# Reshaping a minibinder against a Phytophthora Myb/SANT-like protein

The target was a Myb/SANT-like domain-containing protein from Phytophthora, or possibly one domain of it.

Target sequence: MAAPRASWNEAKGMFLIESMTYQARAGKRSDSGFKKEAWVAVTAAINQKFGLELVKQQIKSRLQTLKGKYTAVSGMLSASGFGWDPVRNVVLVHDDVWEDYVKGNPKCVDYRQTPLTYYNVLVELFEGIYATGEHAITSTAREMLSKFRILGELG

Starting binder, 69 residues in three helices: MSEEVKRYFEKIVKELAKVLGISERTARRRIKKQIKHILNAVKILVDYGDYEGIEKIILYLKEQKAKLQ

In silico complex, binder last:
Amino acid sequence: MAAPRASWNEAKGMFLIESMTYQARAGKRSDSGFKKEAWVAVTAAINQKFGLELVKQQIKSRLQTLKGKYTAVSGMLSASGFGWDPVRNVVLVHDDVWEDYVKGNPKCVDYRQTPLTYYNVLVELFEGIYATGEHAITSTAREMLSKFRILGELG
Amino acid sequence: MSEEVKRYFEKIVKELAKVLGISERTARRRIKKQIKHILNAVKILVDYGDYEGIEKIILYLKEQKAKLQ
């Protein structure tokens, strides 16, 4: 039985994603997954920051949950008829398209209405796209969002 | 797509590729994909008559531009 209580809120989840991304940038990720030293470092950091006693298994379990959500949303956005609402952080899709999609992808049934507020940060972590330096991540998010003015001028 | 819009788009692609340290091909693909997904969302909101949702997306985009200025 895993440790009885790992209470994951948005702050803890974001810190986990950022910490794992840092380890990936530091070369602690291989094709077979993150190195032992990465798990040790992240586990220590999150426990110290939030005053917790998490173990590697709880952190790995949470990361797998986040990967599952990312994979589901990424899959939907690859399908015809899906859009992304950047205000609500949800996919948008007509009801009939959704019903057909769920028949082929039943594990996605709960993700239509569940916002994934850190989806863009998850894209970096799980697609393996790493920029140099801290400013690159922040610049990327702000630059992509700021360039949407072109979309309004195109429309 | 007008020639002016194409030139502006490619300028943004070059800037993003430089900032991120990625190829222009990768940067272009990411930008086009994001544009496509937001445009799809707007189209769906039009189909449902959710003009408040559309206004919120437009406002969001204007606010993001202002933060960079």
């Amino acid at each position: 039985m895993a440790a009885p209580r790992a209470s994951w809120n948005e702050a803890k989840g974001m810190f986990l994603i950022e910490s794992m991304t840092y380890q990936a940038r530091a070369g602690k990720r291989s094709d077979s997954g993150f190195k032992k030293e990465a798990w040790v470092a992240v586990t220590a950091a999150i426990n110290q920051k939030f005053g917790l006693e998490l173990v590697k298994q709880q952190i790995k379990s949470r990361l797998q949950t986040l990967k599952g959500k990312y994979t589901a949303v990424s899959g939907m956005l690859s399908a015809s008829g899906f859009g992304w609402d950047p205000v609500r952080n949800v996919v948008l899709v007509h009801d009939d398209v959704w019903e057909d999609y769920v028949k082929g992808n039943p594990k996605c049934v709960d993700y239509r209405q569940t916002p994934l507020t850190y989806y863009n940060v998850l894209v970096e972590l799980f697609e393996g796209i790493y920029a140099t330096g801290e400013h690159a991540i922040t610049s990327t998010a702000r630059e992509m969002l700021s360039k949407f003015r072109i979309l309004g001028e195109l429309g | 797509m007008s020639e002016e819009v194409k030139r502006y788009f490619e300028k943004i692609v070059k800037e993003l590729a430089k900032v991120l340290g990625i190829s222009e091909r990768t940067a272009r693909r990411r930008i086009k994909k994001q544009i496509k997904h937001i445009l799809n969302a707007v189209k769906i909101l039009v189909d449902y008559g959710d003009y408040e949702g559309i206004e919120k997306i437009i406002l969001y985009l204007k606010e993001q531009k202002a933060k960079l200025q």

The site centered on the target's strands and loops from F82 to H94, with helical L77 alongside. The binder laid helix 2 across this surface and helix 3 against P86 and V87, and also reached the target's C-terminal region. All structures were computed, and every binding outcome is a prediction drawn from them, not a measurement.

Each round modified the best design so far, called the parent. Replacements always refer to binder residues.

## Round 1: D47E and Y60K

D47 in helix 2 hydrogen-bonded to target H94, while Y60 in helix 3 rested on target P86 and V87. The prediction for this pair was reduced binding. The binder shifted, but both new residues kept those partners, and K60 added a hydrogen bond to the P86 backbone. Lysine may have covered this nonpolar patch less well than a ring.

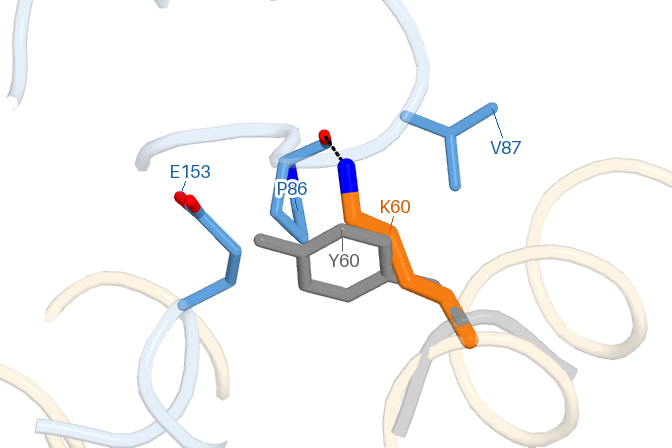
Y60K near target P86 and V87, with the old binder overlaid on the new pose; in close-ups, old side chains are gray, new ones orange and target residues blue. In every panel, a dashed line is a polar contact in that particular model; some don't hold up in repeat predictions, and the text doesn't count them.

## Round 2: H37F and N40F

In helix 2, H37 and N40 hydrogen-bonded to the backbone of target L77 and F82, respectively. Relative to the parent, the predicted interaction was far weaker. F37 retained its L77 contact and main-chain bond to target W84, and F40 lay against G81 through G83. Phenylalanine side chains cannot hydrogen-bond, and losing those polar anchors probably outweighed the added packing.

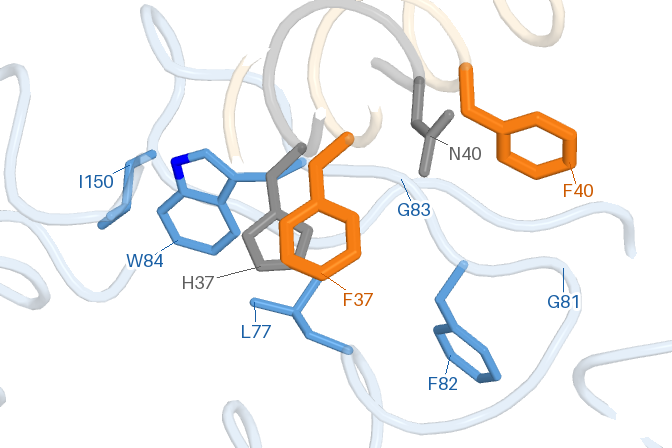
H37F and N40F beside target L77 and G81 through W84.

## Round 3: Y48E and K65Y

Y48 in helix 2 leaned on target H94; K65 in helix 3 sat near the like-charged target R149. With these replacements, the modeled binder engaged the target worse than the parent did. In the shifted pose, E48 only grazed V93 and H94, and Y65 met L145. Relieving the repulsion was apparently not enough, though either change could have been responsible.

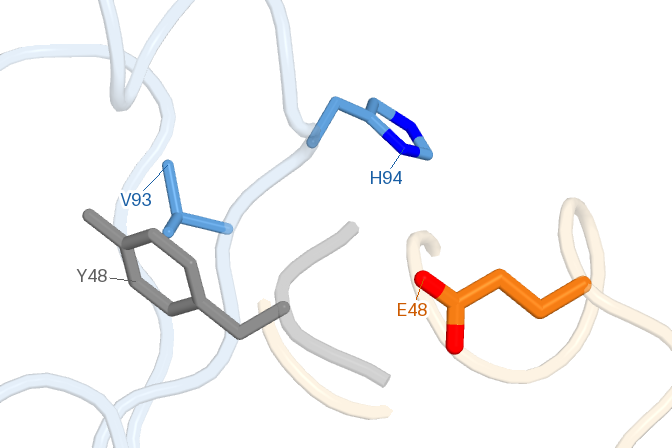
Y48E near target V93 and H94, with the old binder overlaid on the new pose.

## Round 4: D47T and Y48E

Both original residues contacted target H94, D47 through a hydrogen bond. The pair was expected to leave binding about as it was. The pose moved, T47 touched H94 without that bond, and E48 scarcely reached it. Neither the bond nor the ring seemed indispensable, so Y48E alone might not explain round 3.

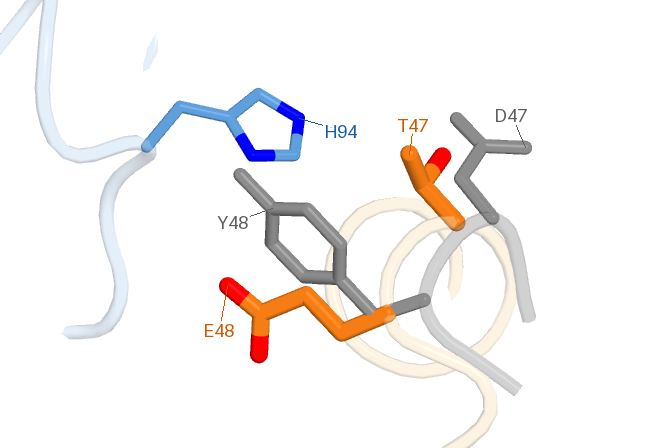
D47T and Y48E at target H94, with the old binder overlaid on the new pose.

## Round 5: I38V and Y60H

I38 in helix 2 and Y60 both lay against target P86, with Y60 also covering V87. This variant fell far short of the parent in predicted binding. The pose changed but the partners did not, so the contacts alone gave no explanation. Shrinking both side chains may have loosened the fit around the proline.

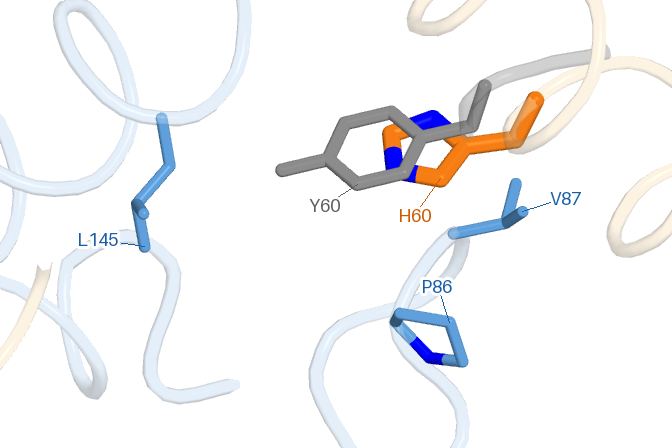
Y60H beside target P86 and V87.

## Round 6: R30L and L61R

R30 in helix 2 touched target I129, and L61 in helix 3 touched target F148. With both replaced, the complex was predicted to be less stable. The binder moved, leaving L30 without a steady partner while R61 formed a salt bridge with target E153. That bridge, near the chain's end, may have been poor compensation for the lost packing.

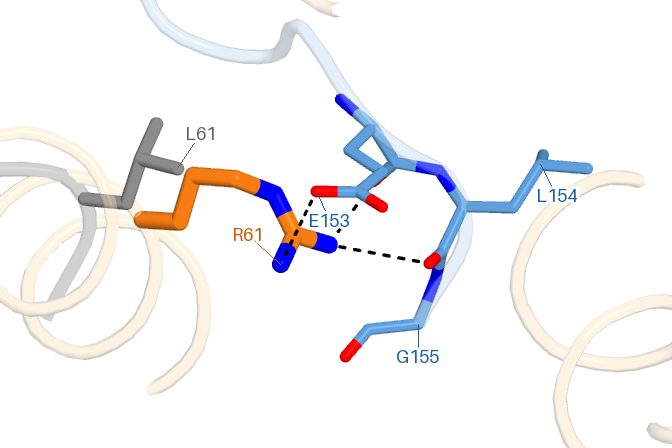
L61R near target E153 through G155, with the old binder overlaid on the new pose.

## Round 7: R30L and L45R

R30 lay against target I129, and L45 in helix 2 against target L92. Here the prediction was sharply reduced binding. L30 kept the I129 contact. R45 still touched L92 and paired with target D85, but it approached the positive R88, as did binder K56, and binder I44 lost H94. Crowding positive charge into a hydrophobic contact was the likelier problem.

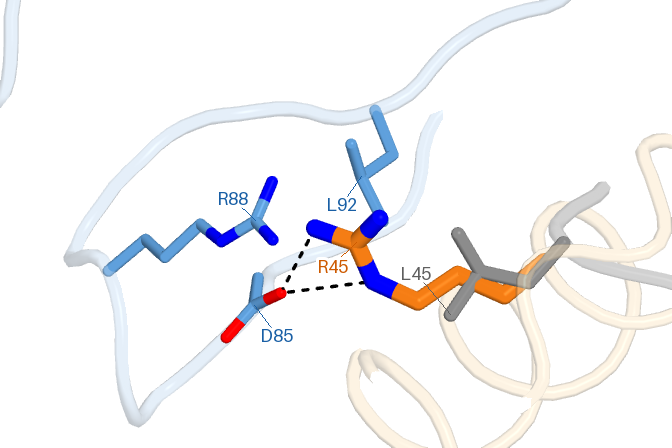
L45R among target D85, R88 and L92.

## Round 8: I22M and A41R

I22, in a binder loop, had no steady target contact, whereas A41 in helix 2 nestled against target G83, W84 and L92. The predicted interaction was much weaker than the parent's, and no reliable pose emerged. Most likely arginine could not fit where a methyl group had sat, although I22M was not tested separately.

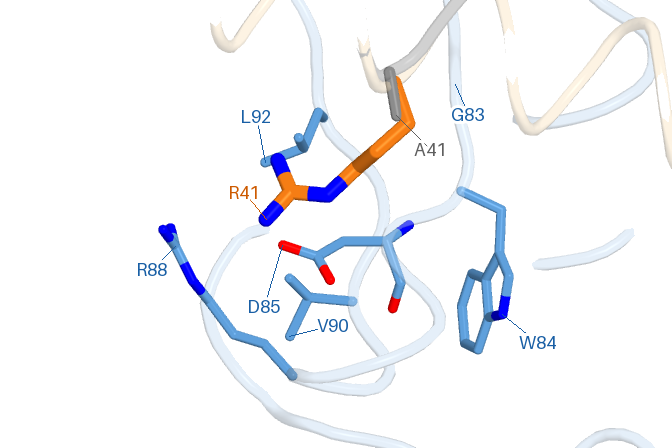
A41R overlaid on the earlier design's pose, near target G83, W84, D85 and L92.

## Round 9: I38L and K65S

I38 contacted target P86, and K65 lay near target R149. With these replacements, the modeled binder engaged the target about as well as the parent, which was retained. After a shift, L38 still met P86 and S65 touched R142. Leucine plausibly preserved the necessary bulk, while removing the charge at 65 brought no evident benefit.

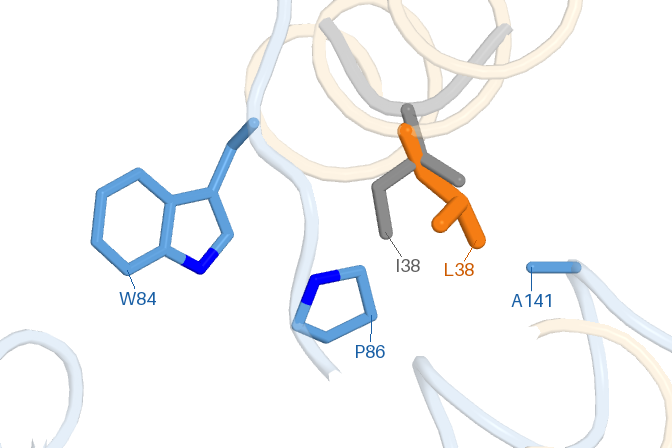
I38L near target W84 and P86, with the old binder overlaid on the new pose.

## Round 10: L20S and Y60W

L20 in helix 1 only brushed target Y130 and A131; Y60 covered target P86 and V87. The pair was expected to improve binding, and this design became the parent. In a shifted pose, S20 hydrogen-bonded to target E124, W60 stayed on P86 and V87, and binder R30 gained a salt bridge with E127. The broader ring and the new polar contacts could both have contributed.

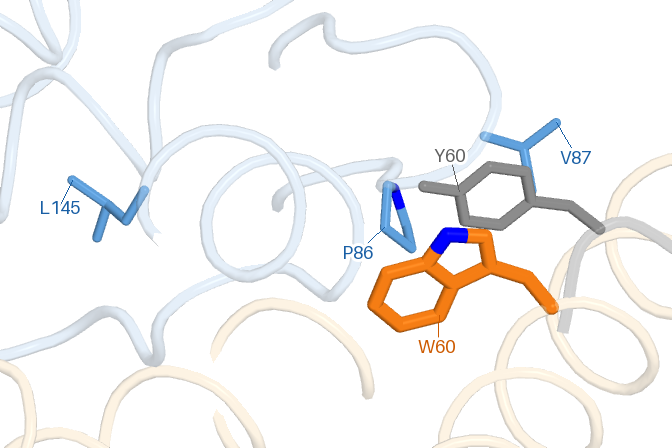
Y60W beside target P86 and V87.

## Round 11: W60D and Q64L

W60 rested on target P86 and V87, while Q64, a turn further along helix 3, had no steady partner. The variant underperformed the new parent in predicted binding. As the pose moved, D60 lost P86 and formed a salt bridge with target K147, and L64 met M144, K147 and F148. These C-terminal contacts apparently could not replace a ring on the proline.

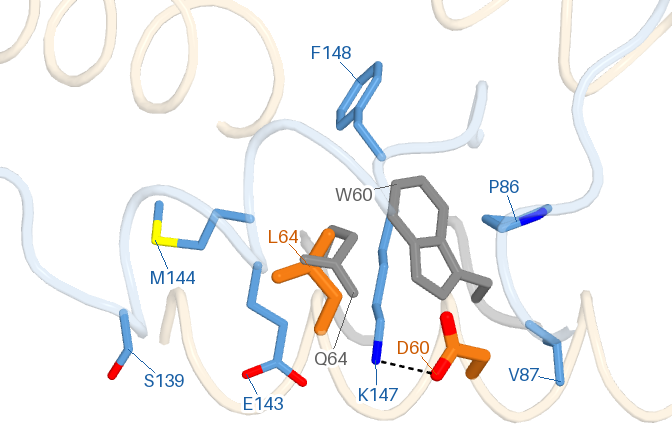
W60D and Q64L near target P86, V87, M144, K147 and F148.

## Round 12: R30N and W60E

R30 formed a salt bridge with target E127, and W60 covered target P86 and V87. With both replaced, the modeled complex was less stable. The binder repositioned, with N30 touching I129 and E60 reaching only V87. Losing the charge pair, the proline contact or both probably accounted for the decline.

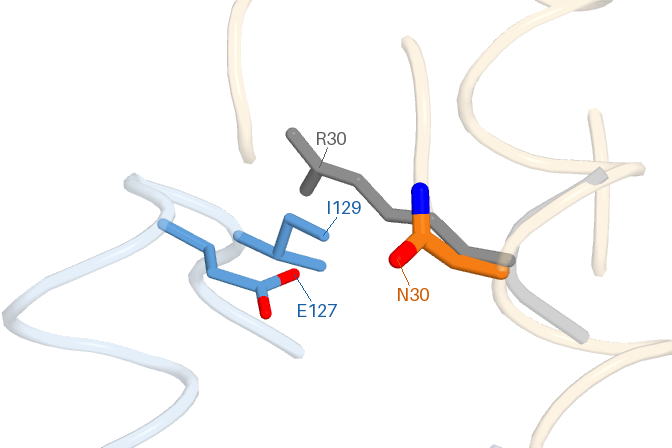
R30N near target E127 and I129, with the old binder overlaid on the new pose.

## Round 13: W60M and Q64R

Again, W60 lay on target P86 and V87, and Q64 made no steady contact. The prediction was reduced binding. M60 kept both partners in a shifted pose, while R64 paired with target E134 and touched T138. Despite these additions, flexible methionine may have been a poorer cover than the flat indole.

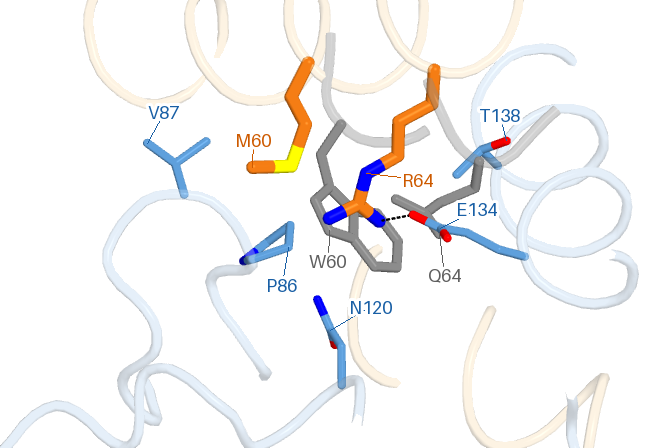
W60M and Q64R near target P86, V87, E134 and T138, with the old binder overlaid on the new pose.

## Round 14: I38T and A41V

I38 touched target P86, and A41 sat against target G83, W84 and L92. Compared with the parent, the predicted interaction was far weaker, and the binder could not be placed with confidence. Even valine may have been too large at 41, although threonine also removed nonpolar surface at 38.

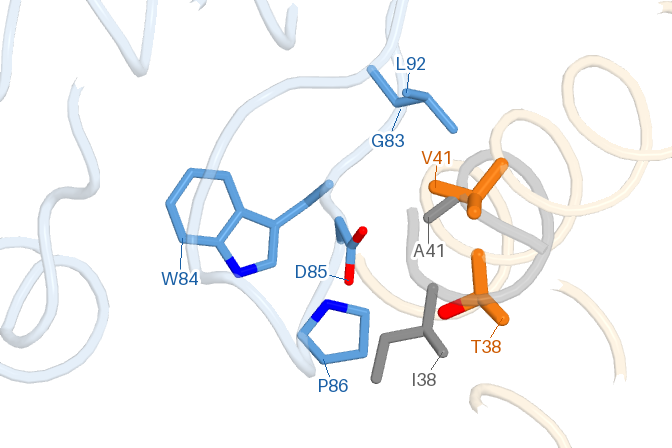
I38T and A41V beside target G83 through P86 and L92.

## Round 15: A41Y and L45M

A41 and L45 shared target L92, with A41 also meeting G83 and W84. With these replacements, modeled engagement was far worse, and no dependable pose was found. Every enlargement of A41 had now ended this way, suggesting a lack of room, though each came with a second change.

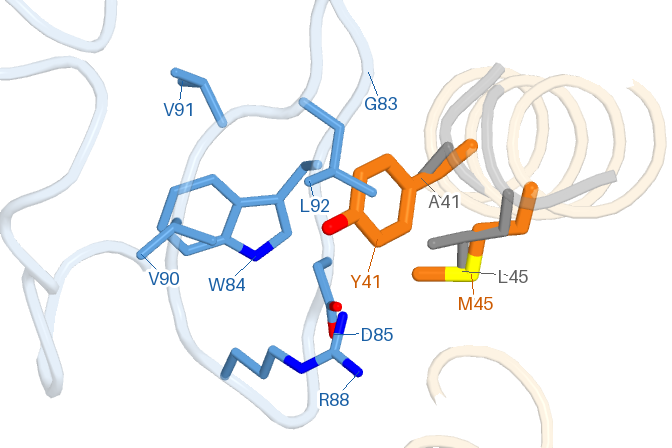
A41Y and L45M overlaid on the earlier design's pose, near target G83, W84 and L92.

## Round 16: E15D and L16K

Neither E15 nor L16, both in helix 1, had a steady target contact. The pair was expected to improve binding and was carried forward into a new parent. The pose shifted, and binder K16 and R30 each formed a salt bridge with target E124, while S20 gained a backbone hydrogen bond with target R25. D15 remained unengaged, making charge complementarity from lysine the likelier explanation.

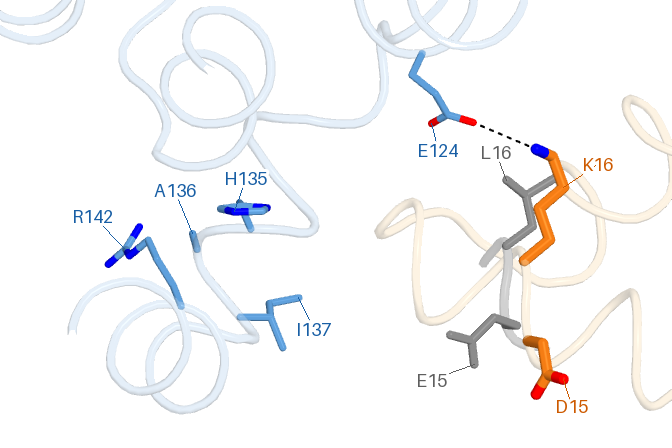
E15D and L16K near target E124 and H135 through I137.

## Round 17: T26N and Y48F

In helix 2, T26 had no steady partner and Y48 leaned on target H94. The variant roughly matched the parent in predicted binding and was not adopted. N26 stayed unengaged, F48 kept H94, and binder I57 picked up target D85. The tyrosine hydroxyl seemed to contribute little.

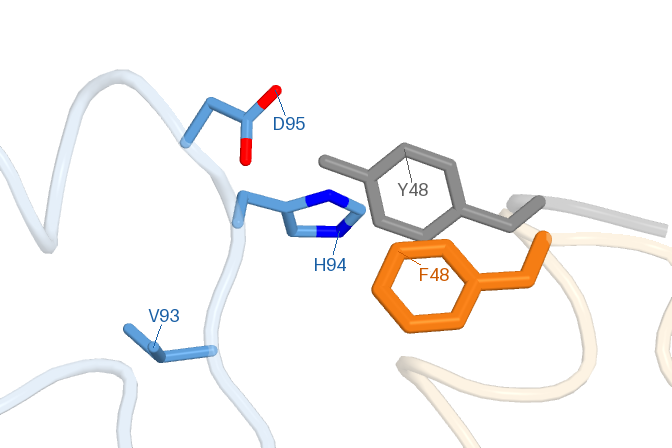
Y48F beside target V93, H94 and D95.

## What the target wants

The best design came from round 16 and carried E15D, L16K, L20S and Y60W. Its interface was confidently modeled, and its predicted binding far exceeded that of the starting binder.

Final sequence: MSEEVKRYFEKIVKDKAKVSGISERTARRRIKKQIKHILNAVKILVDYGDYEGIEKIILWLKEQKAKLQ

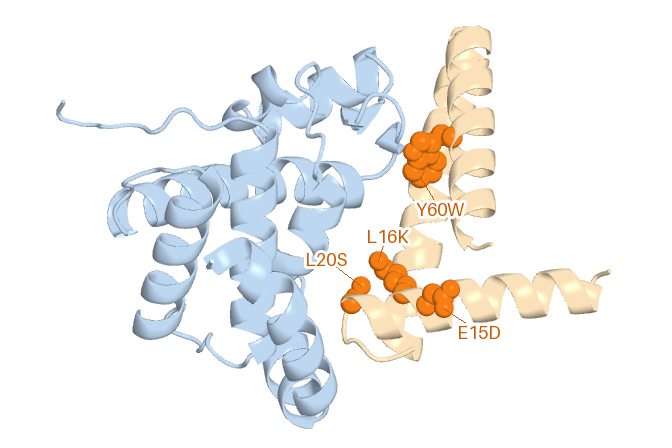
The final complex, with the target pale blue, the binder pale orange and side chains that differ from the start as orange spheres.

Because replacements came in pairs, individual preferences remained inferences. Along helix 2, the predictions favored alanine at 41 against target G83, W84 and L92, flanked by hydrophobic I44 and L45, with H37 and N40 hydrogen-bonding to the target backbone. Target P86 and V87 suited nonpolar cover: isoleucine or leucine at 38, I57, and a large aromatic, preferably tryptophan, at 60.

At the acidic target residues E124 and E127, the predictions favored basic and polar partners, supplied by binder K16, S20, R29, R30 and K33. Binder D50 paired with target R88, while positions 47 and 48, beside H94, appeared more forgiving.

The predictions argued against enlarging A41, putting arginine at 45, trading the hydrogen bonds at 37 and 40 for bulk, or placing smaller or charged side chains at 60. New contacts with the target's C-terminal region did not make up for such changes.